Our target is Cas2, a bacterial CRISPR-associated endoribonuclease. The site we are looking at is a mostly helical surface, where charged side chains lie beside a hydrophobic patch and a few loop residues.

Here is the target sequence: MPMTVVVTRDVADRYRGFLASVMPEVAPGVYVSPEVSRAVRERIWTVLSDWWATMPGGSVVMSWRDGTSAGGLGLAMLGTPPVELADLDGVLVVRRKASTPPVL

And here is the starting binder, an antibody Fv: VH: EVQLVESGGGLVQPGGSLRLSCAASGFTFSRFQIHWVRQAPGKGLEWVAYIDPDEGDTYYADSVKGRFTISADTSKNTAYLQMNSLRAEDTAVYYCARSYNFGGSSGGGRAGLDYWGQGTLVTVSS VL: DIQMTQSPSSLSASVGDRVTITCRASQSVEDFLAWYQQKPGKAPKLLIYSAKLLESGVPSRFSGSRSGTDFTLTISSLQPEDFATYYCQQFLSNYWTFGQGTKVEIK

The two are predicted to dock like this:
């Protein structure tokens, strides 16, 4: 089963407490597990998103292997600007809004 | 209409094998987890296993791990429970049941085992 | 493993009584808890999902609540057809667990 990674920064304590109960905390605010299924991943994200609606602050990024996404990378984010993953001649790159779009 | 129909139960000796089937209809099979839940006579419910037919992931209770194998054939909308090395304590009614396989706001209203079959009896006795 | 401890194991009550059944999780499961009703000789039936939400077709006398890791199923006015065994069940993790059950008997 592929790895799931969650990285938190400056979030309320309940975020870290909950994530630690469902994923090993391998460094402060960093959670990694090879045993998070799609259903469990979505339940975790539902909890974090629901809390975010009333307790925003800091950031949360969740990453997983996603065979249905371009480049195989699944991402979910709270508190960070949106990014796009793009395939540029076989290389997966991160593209941020704020610059002239590339000609593809 | 949603239907789940179990079959394959019966009498078997200890150490024997049985294969249970759960035939599903009336819903998009790949969008639901298929679970097996058993109930020994006069006892409570015990979760046994589930499969995600879309991703193929399988999960087992410790009491059956290594002896039971859950599988699915999406072309037939059917899940299976292969039970090997059967023991007397495996005697139970075996139910199949479904749970919606997507969390979050798009799937949050249908969590839990919302449809159950009628069960099939497995008796393990010499 | 997340253990679900259900109480009481049985109770007797009269038609019209308010009945309360409790369930405690050994760790946080948030709202990922369901309640089931099982009548003798029948498959279980989902009553409550996501701790508090009524499944379609379930009478409004049933309700669920959560306080931390403590969950409660309430029947506001017990009816004769509510004679059954009730189970709580967590579905946060991949390894689903049921409570031991509460048998409700009508006097």
């Amino acid at each position: 089963m592929p790895m799931t990674v969650v990285v938190t920064r400056d979030v309320a304590d309940r975020y870290r407490g909950f994530l630690a109960s469902v994923m090993p905390e391998v460094a402060p605010g960093v959670y990694v597990s090879p045993e998070v299924s799609r259903a469990v991943r979505e339940r975790i994200w539902t909890v974090l998103s629901d809390w975010w609606a009333t307790m925003p602050g800091g950031s949360v990024v969740m990453s997983w292997r996603d065979g249905t996404s371009a480049g195989g990378l699944g991402l979910a984010m709270l508190g960070t600007p949106p990014v796009e993953l793009a395939d540029l001649d076989g290389v997966l790159v991160v593209r941020r809004k704020a610059s002239t779009p590339p000609v593809l | 209409e949603v239907q789940l129909v179990e079959s394959g139960g019966g009498l078997v000796q200890p150490g024997g094998s049985l294969r249970l089937s759960c035939a599903a209809s009336g819903f998009t099979f790949s969008r639901f987890q298929i679970h097996w839940v058993r109930q020994a006579p006069g006892k409570g419910l015990e979760w046994v296993a589930y499969i995600d037919p879309d991703e193929g992931d399988t999960y087992y209770a410790d009491s059956v791990k290594g002896r039971f194998t859950i599988s699915a054939d999406t072309s037939k909308n059917t899940a299976y429970l292969q039970m090997n090395s059967l023991r007397a304590e495996d005697t139970a009614v075996y139910y199949c049941a479904r749970s919606y396989n997507f969390g979050g706001s798009s799937g949050g209203g249908r969590a839990g085992l919302d449809y159950w079959g009628q069960g099939t009896l497995v008796t393990v006795s010499s | 493993d997340i253990q679900m401890t259900q109480s009481p194991s049985s109770l007797s009550a009269s038609v019209g009584d308010r009945v309360t059944i409790t369930c405690r999780a050994s760790q946080s499961v948030e709202d990922f808890l369901a309640w089931y009703q099982q009548k003798p000789g029948k498959a279980p039936k989902l009553l409550i999902y996501s701790a508090k939400l009524l499944e379609s077709g379930v009478p409004s006398r049933f309700s669920g609540s959560r306080s931390g890791t403590d969950f409660t199923l309430t029947i506001s006015s017990l009816q004769p057809e509510d004679f059954a065994t009730y189970y709580c069940q967590q579905f946060l993790s991949n390894y689903w667990t049921f409570g031991q059950g509460t048998k409700v008997e009508i006097k």

Every complex we discuss is a computer model, and every binding outcome is predicted from those models rather than measured. Binder residues carry H: or L: for the heavy or light chain and are numbered sequentially along each; target residues have no prefix.

At the outset, heavy-chain loops gather around the target's Arg38, while the light chain holds Arg43 and covers Phe18, Val47 and Trp51. We build each variant from the best design so far, which we call the parent.

We begin with H:p.Ser105Arg, in CDR-H3, which is predicted to be tolerated, with no real gain. The serine makes no lasting contact, whereas arginine forms a salt bridge with Asp50. Perhaps the cost of ordering and desolvating a long side chain cancels the attraction. We keep the parent.

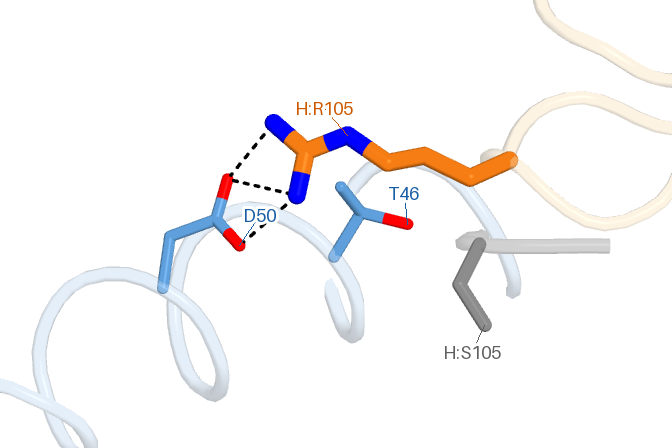
Here is H:p.Ser105Arg near Thr46 and Asp50, with the old side chain gray, the new one orange and target residues blue. Throughout, dashed lines are the polar contacts of just the one model drawn; the text follows the consensus of the predictions, so the two can differ.

With L:p.Phe32Pro, in CDR-L1, predicted affinity decreases sharply. The phenylalanine rests against Arg43 and Val47, and with proline the binder has no reliable placement. Proline removes the broad aromatic face and constrains the backbone, and either could matter.

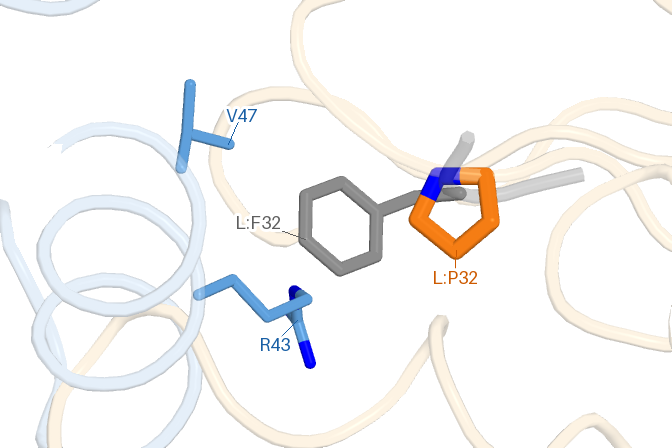
L:p.Phe32Pro is overlaid on the parent's pose beside Arg43 and Val47.

In CDR-H2, H:p.Glu55Ile has a negative predicted effect. Glutamate lies along Arg38 and pairs with its charge. Isoleucine cannot supply that salt bridge, which may be why the model finds no convincing complex. The glutamate stays.

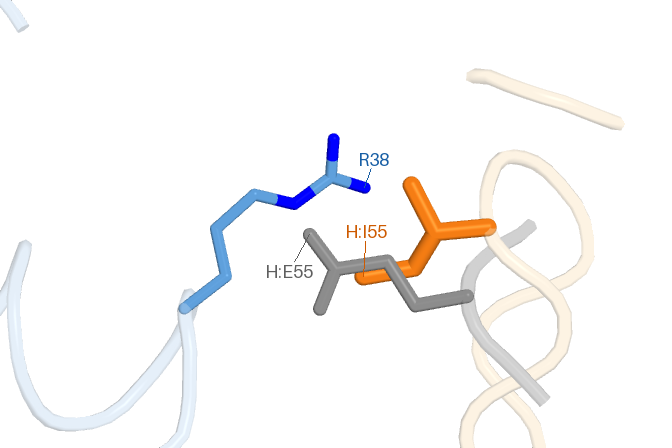
We see H:p.Glu55Ile with Arg38.

The pair L:p.Phe32Ala/L:p.Ser93Leu is predicted to be severely damaging. Alanine deletes the ring that meets Arg43 and Val47, while leucine replaces a CDR-L3 serine whose backbone hydrogen-bonds to Arg43. The binding geometry becomes uncertain, and this variant alone cannot divide the blame. We take neither substitution forward.

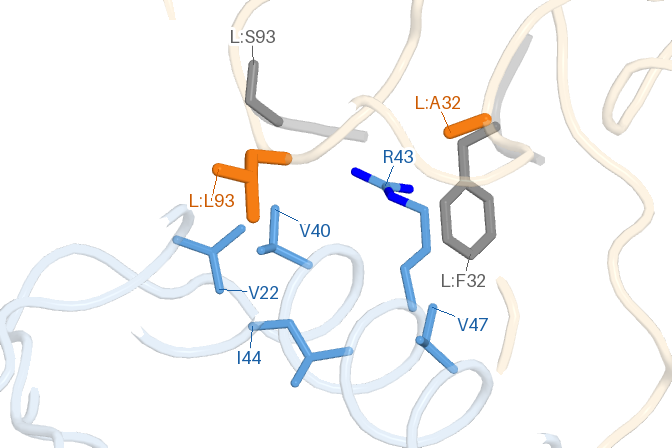
L:p.Phe32Ala/L:p.Ser93Leu is laid onto the parent's pose near Val22, Val40, Arg43 and Val47.

Back in CDR-H3, we try H:p.Gly107Arg, and predicted affinity increases. Neither glycine nor arginine touches the target consistently, so the contacts do not explain the gain. An effect on loop shape or overall charge is possible. This variant becomes the parent.

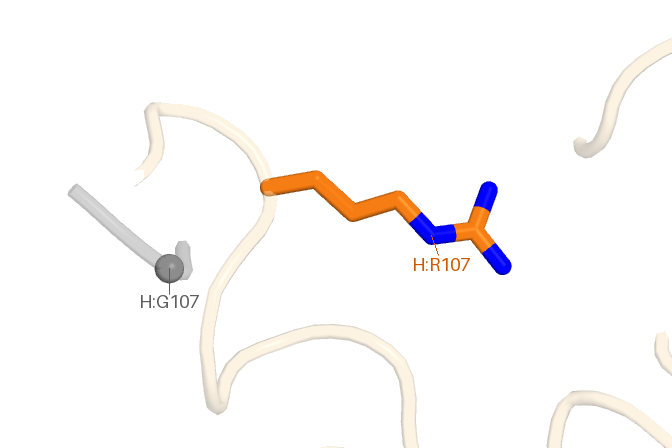
H:p.Gly107Arg appears with the old binder laid onto the new pose, and no target residue is near enough to draw.

For H:p.Gln33Asp/L:p.Phe32Tyr, the predicted effect is strongly negative. The CDR-H1 glutamine only grazes Ala39, and aspartate introduces a charge there; tyrosine adds a hydroxyl to the light-chain ring beside Arg43 and Val47. No dependable complex emerges, and either change could be responsible.

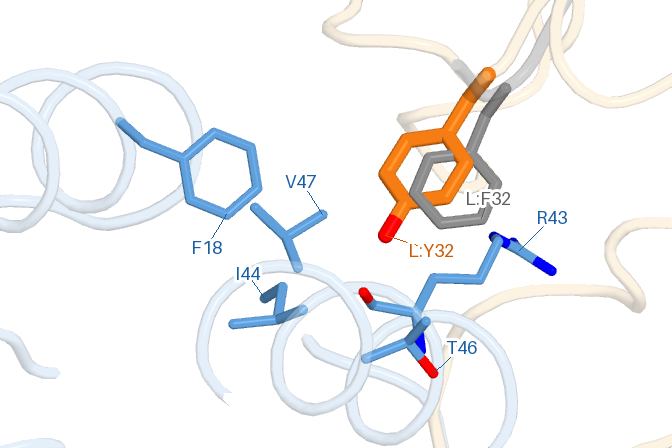
L:p.Phe32Tyr is superimposed on the parent's pose among Phe18, Arg43, Thr46 and Val47.

H:p.Arg110His decreases predicted affinity by a large margin. This CDR-H3 arginine forms a salt bridge with Asp50. Histidine is shorter and mostly neutral, so it probably cannot maintain that pairing, and the binder's position becomes unclear. We retain arginine.

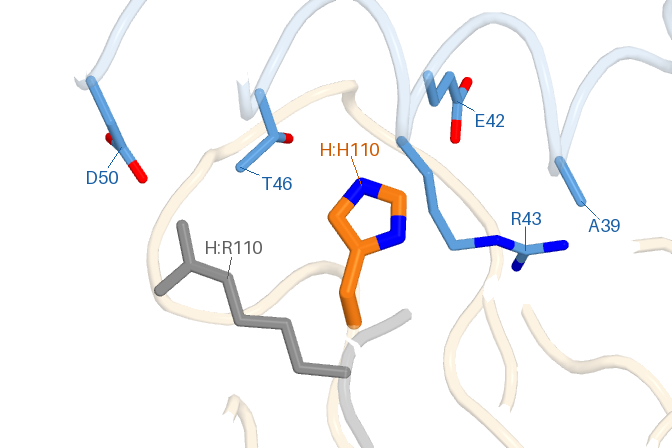
This view shows H:p.Arg110His with Glu42, Arg43, Thr46 and Asp50.

Now take L:p.Phe32Tyr by itself: it is predicted to be highly damaging. A single added hydroxyl leaves the model without a trustworthy arrangement, even with H:Gln33 intact. We can infer that the ring's place against Arg43 and Val47 has little room for extra bulk or a polar group.

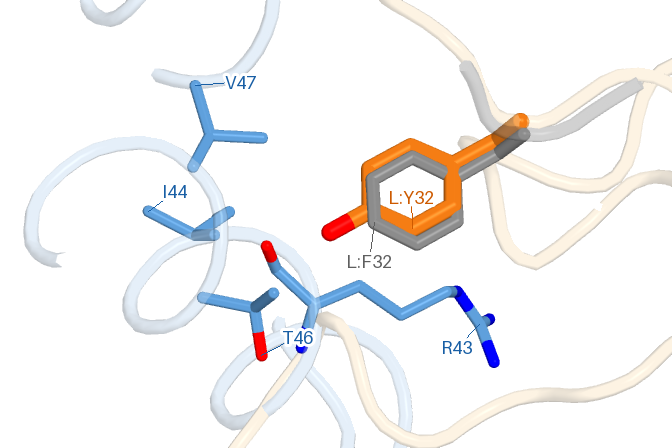
L:p.Phe32Tyr alone is placed on the parent's pose beside Arg43, Ile44, Thr46 and Val47.

L:p.Phe91Tyr, in CDR-L3, has a large negative predicted effect. The parent's residue hydrogen-bonds to Arg43 through its backbone, which tyrosine could do too, yet the variant cannot be placed with confidence. That contact offers no direct explanation; the hydroxyl may disturb the packing that positions the loop.

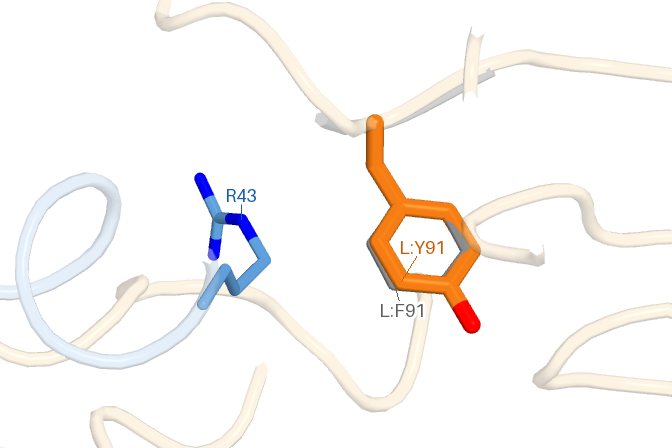
L:p.Phe91Tyr is overlaid on the parent's pose next to Arg43.

We return to H:p.Glu55Ile, now alongside H:Arg107, and predicted affinity decreases steeply. Again we remove a side chain that both packs and pairs with Arg38, and again no clear binding mode results. A loss in both backgrounds suggests that hydrophobic bulk cannot replace this carboxylate.

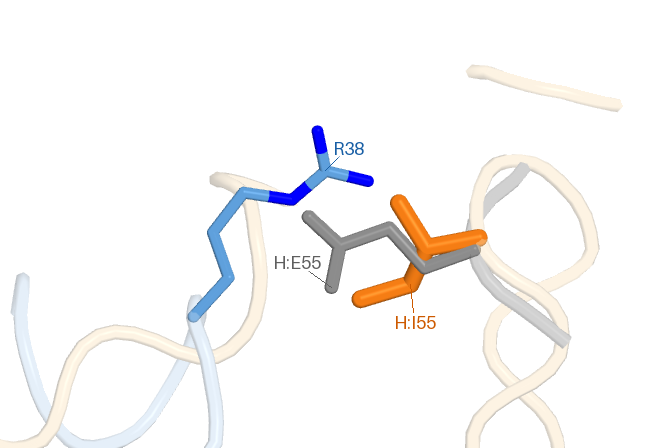
H:p.Glu55Ile is laid onto the current parent's pose beside Arg38.

On its own, L:p.Ser93Leu is predicted to be advantageous. The backbone hydrogen bond to Arg43 survives, and leucine adds packing against Val22, a nonpolar partner that serine leaves unused. This suggests that losing L:Phe32 is what hurts the earlier pair containing this substitution. Our new parent carries H:Arg107 and L:Leu93.

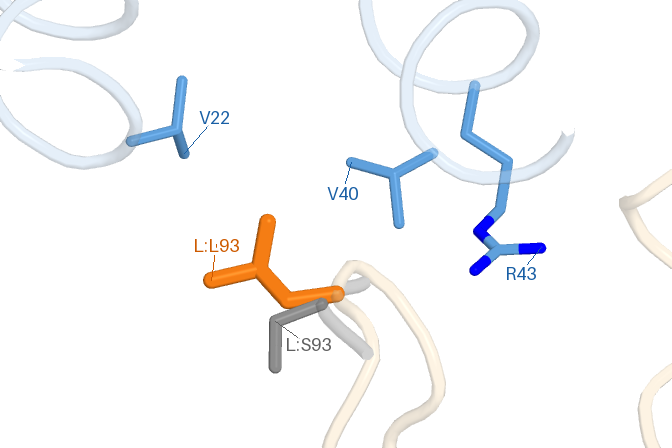
Here we see L:p.Ser93Leu with Val22, Val40 and Arg43.

H:p.Tyr59Leu/H:p.Gly109Ser leaves predicted affinity about the same. In CDR-H2, leucine gives up the tyrosine's contact with Ser37. In CDR-H3, where glycine just skims Arg43, serine brushes Glu42, Arg43 and Thr46. Elsewhere, L:Asn94 gains contact with Met1, and the backbone of H:Gly103 loses its hydrogen bond to Glu42. Small gains and losses may balance, and the parent stands.

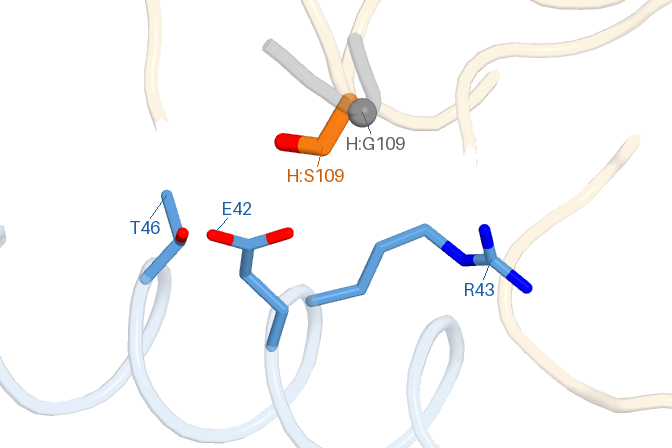
H:p.Gly109Ser is shown beside Glu42, Arg43 and Thr46.

With H:p.Asn101Lys/L:p.Leu93Gly, predicted affinity decreases greatly. The CDR-H3 asparagine makes only glancing contact with Arg38, Ala39 and Glu42, but lysine brings a positive charge close to Arg38. That arginine loses its salt bridge with H:Asp54 and its packing with H:Phe102, and the bond from H:Gly103 to Glu42 also goes. Meanwhile, L:Gly93 keeps the backbone bond to Arg43 but no longer reaches Val22. Repulsion and lost packing are both plausible causes, and we discard the pair.

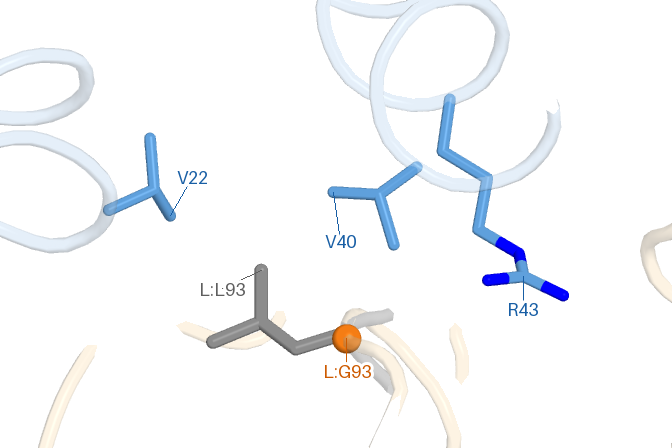
L:p.Leu93Gly appears with Val22, Val40 and Arg43.

H:p.Tyr50Leu/L:p.Phe32Ser is predicted to be very damaging. The CDR-H2 tyrosine has only a faint contact with Ser37, whereas the phenylalanine lies across Arg43, Thr46 and Val47. The variant gives us no reliable structure to inspect. Our earlier results make the missing phenylalanine the likelier cause, though the heavy-chain change could contribute.

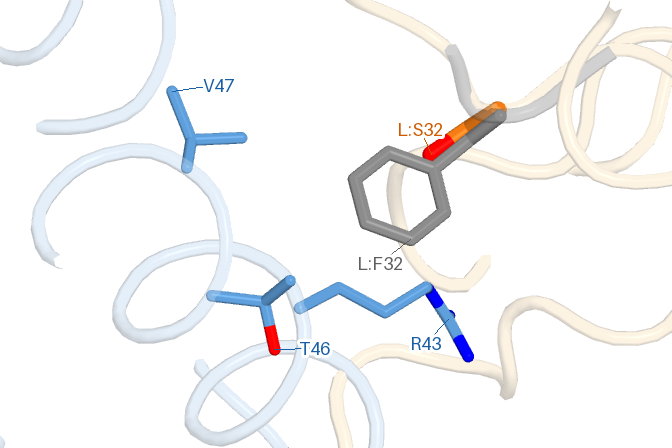
L:p.Phe32Ser is superimposed on the parent's pose near Arg43, Thr46 and Val47.

For H:p.Tyr50His/H:p.Gly109Asn, the predicted effect is positive. Histidine drops the tyrosine's faint touch on Ser37 and has no persistent target partner. Asparagine, replacing a glycine that hardly reaches Arg43, packs against that arginine and hydrogen-bonds to Thr46 and the backbone of Glu42, although H:Gly103 loses its own bond to Glu42. An amide reaches farther than the serine we saw here and can both donate and accept hydrogen bonds. That is an appealing explanation, but neither substitution is tested alone. Both enter the parent.

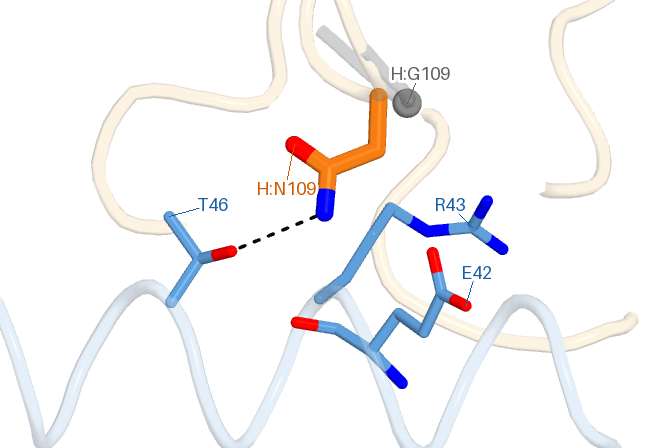
We see H:p.Gly109Asn with Glu42, Arg43 and Thr46.

H:p.Tyr59Trp is predicted to be tolerated, with essentially no change. Tyrosine lies against Met1 and Ser37; tryptophan keeps Met1 and exchanges Ser37 for Glu35. The larger ring seems simply to shift the contact, so we keep tyrosine.

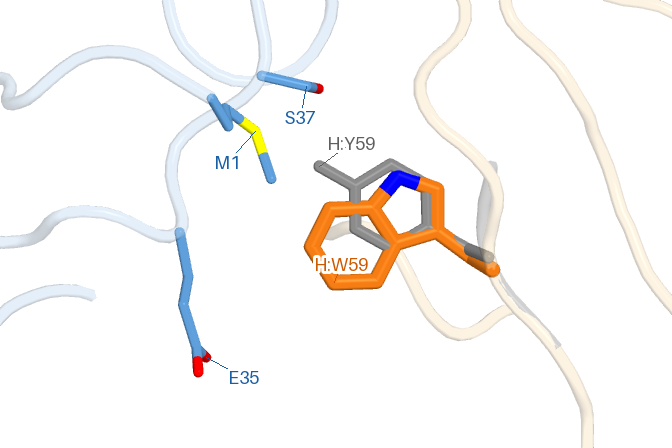
H:p.Tyr59Trp is shown with Met1, Glu35 and Ser37.

Our best design therefore carries H:p.Tyr50His/H:p.Gly107Arg/H:p.Gly109Asn/L:p.Ser93Leu. Its predicted affinity is far above that of the starting Fv, and its interface is modelled with confidence.

Here is its sequence: VH: EVQLVESGGGLVQPGGSLRLSCAASGFTFSRFQIHWVRQAPGKGLEWVAHIDPDEGDTYYADSVKGRFTISADTSKNTAYLQMNSLRAEDTAVYYCARSYNFGGSSRGNRAGLDYWGQGTLVTVSS VL: DIQMTQSPSSLSASVGDRVTITCRASQSVEDFLAWYQQKPGKAPKLLIYSAKLLESGVPSRFSGSRSGTDFTLTISSLQPEDFATYYCQQFLLNYWTFGQGTKVEIK

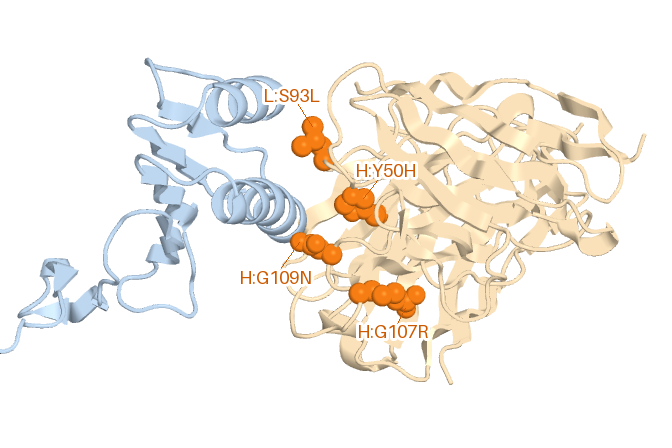
The whole final complex has the target in pale blue, the binder in pale orange and the side chains that differ from the start as orange spheres.

So what does Cas2 want from a binder? Around Arg38, the predictions favor acidic side chains, supplied by H:Asp52, H:Asp54 and H:Glu55, with H:Phe102 packing alongside. Opposite Asp50, they favor H:Arg110. At Arg43, they favor backbone hydrogen bonds from L:Phe91, L:Leu92 and L:Leu93, together with the unmodified ring of L:Phe32, which also covers Thr46 and Val47.

They also favor a hydrophobic side chain reaching Val22, as L:Leu93 does, and the amide of H:Asn109 beside Glu42 and Thr46, at least in company with H:His50. H:Arg107 is predicted to help for reasons we cannot see in the contacts, while H:Tyr59 and H:Ser105 appear to allow some variation.

The predictions argue against stripping the charge from H:Glu55 or H:Arg110, against even a change to tyrosine at L:Phe32 or L:Phe91, and, more tentatively, against placing a positive charge beside Arg38.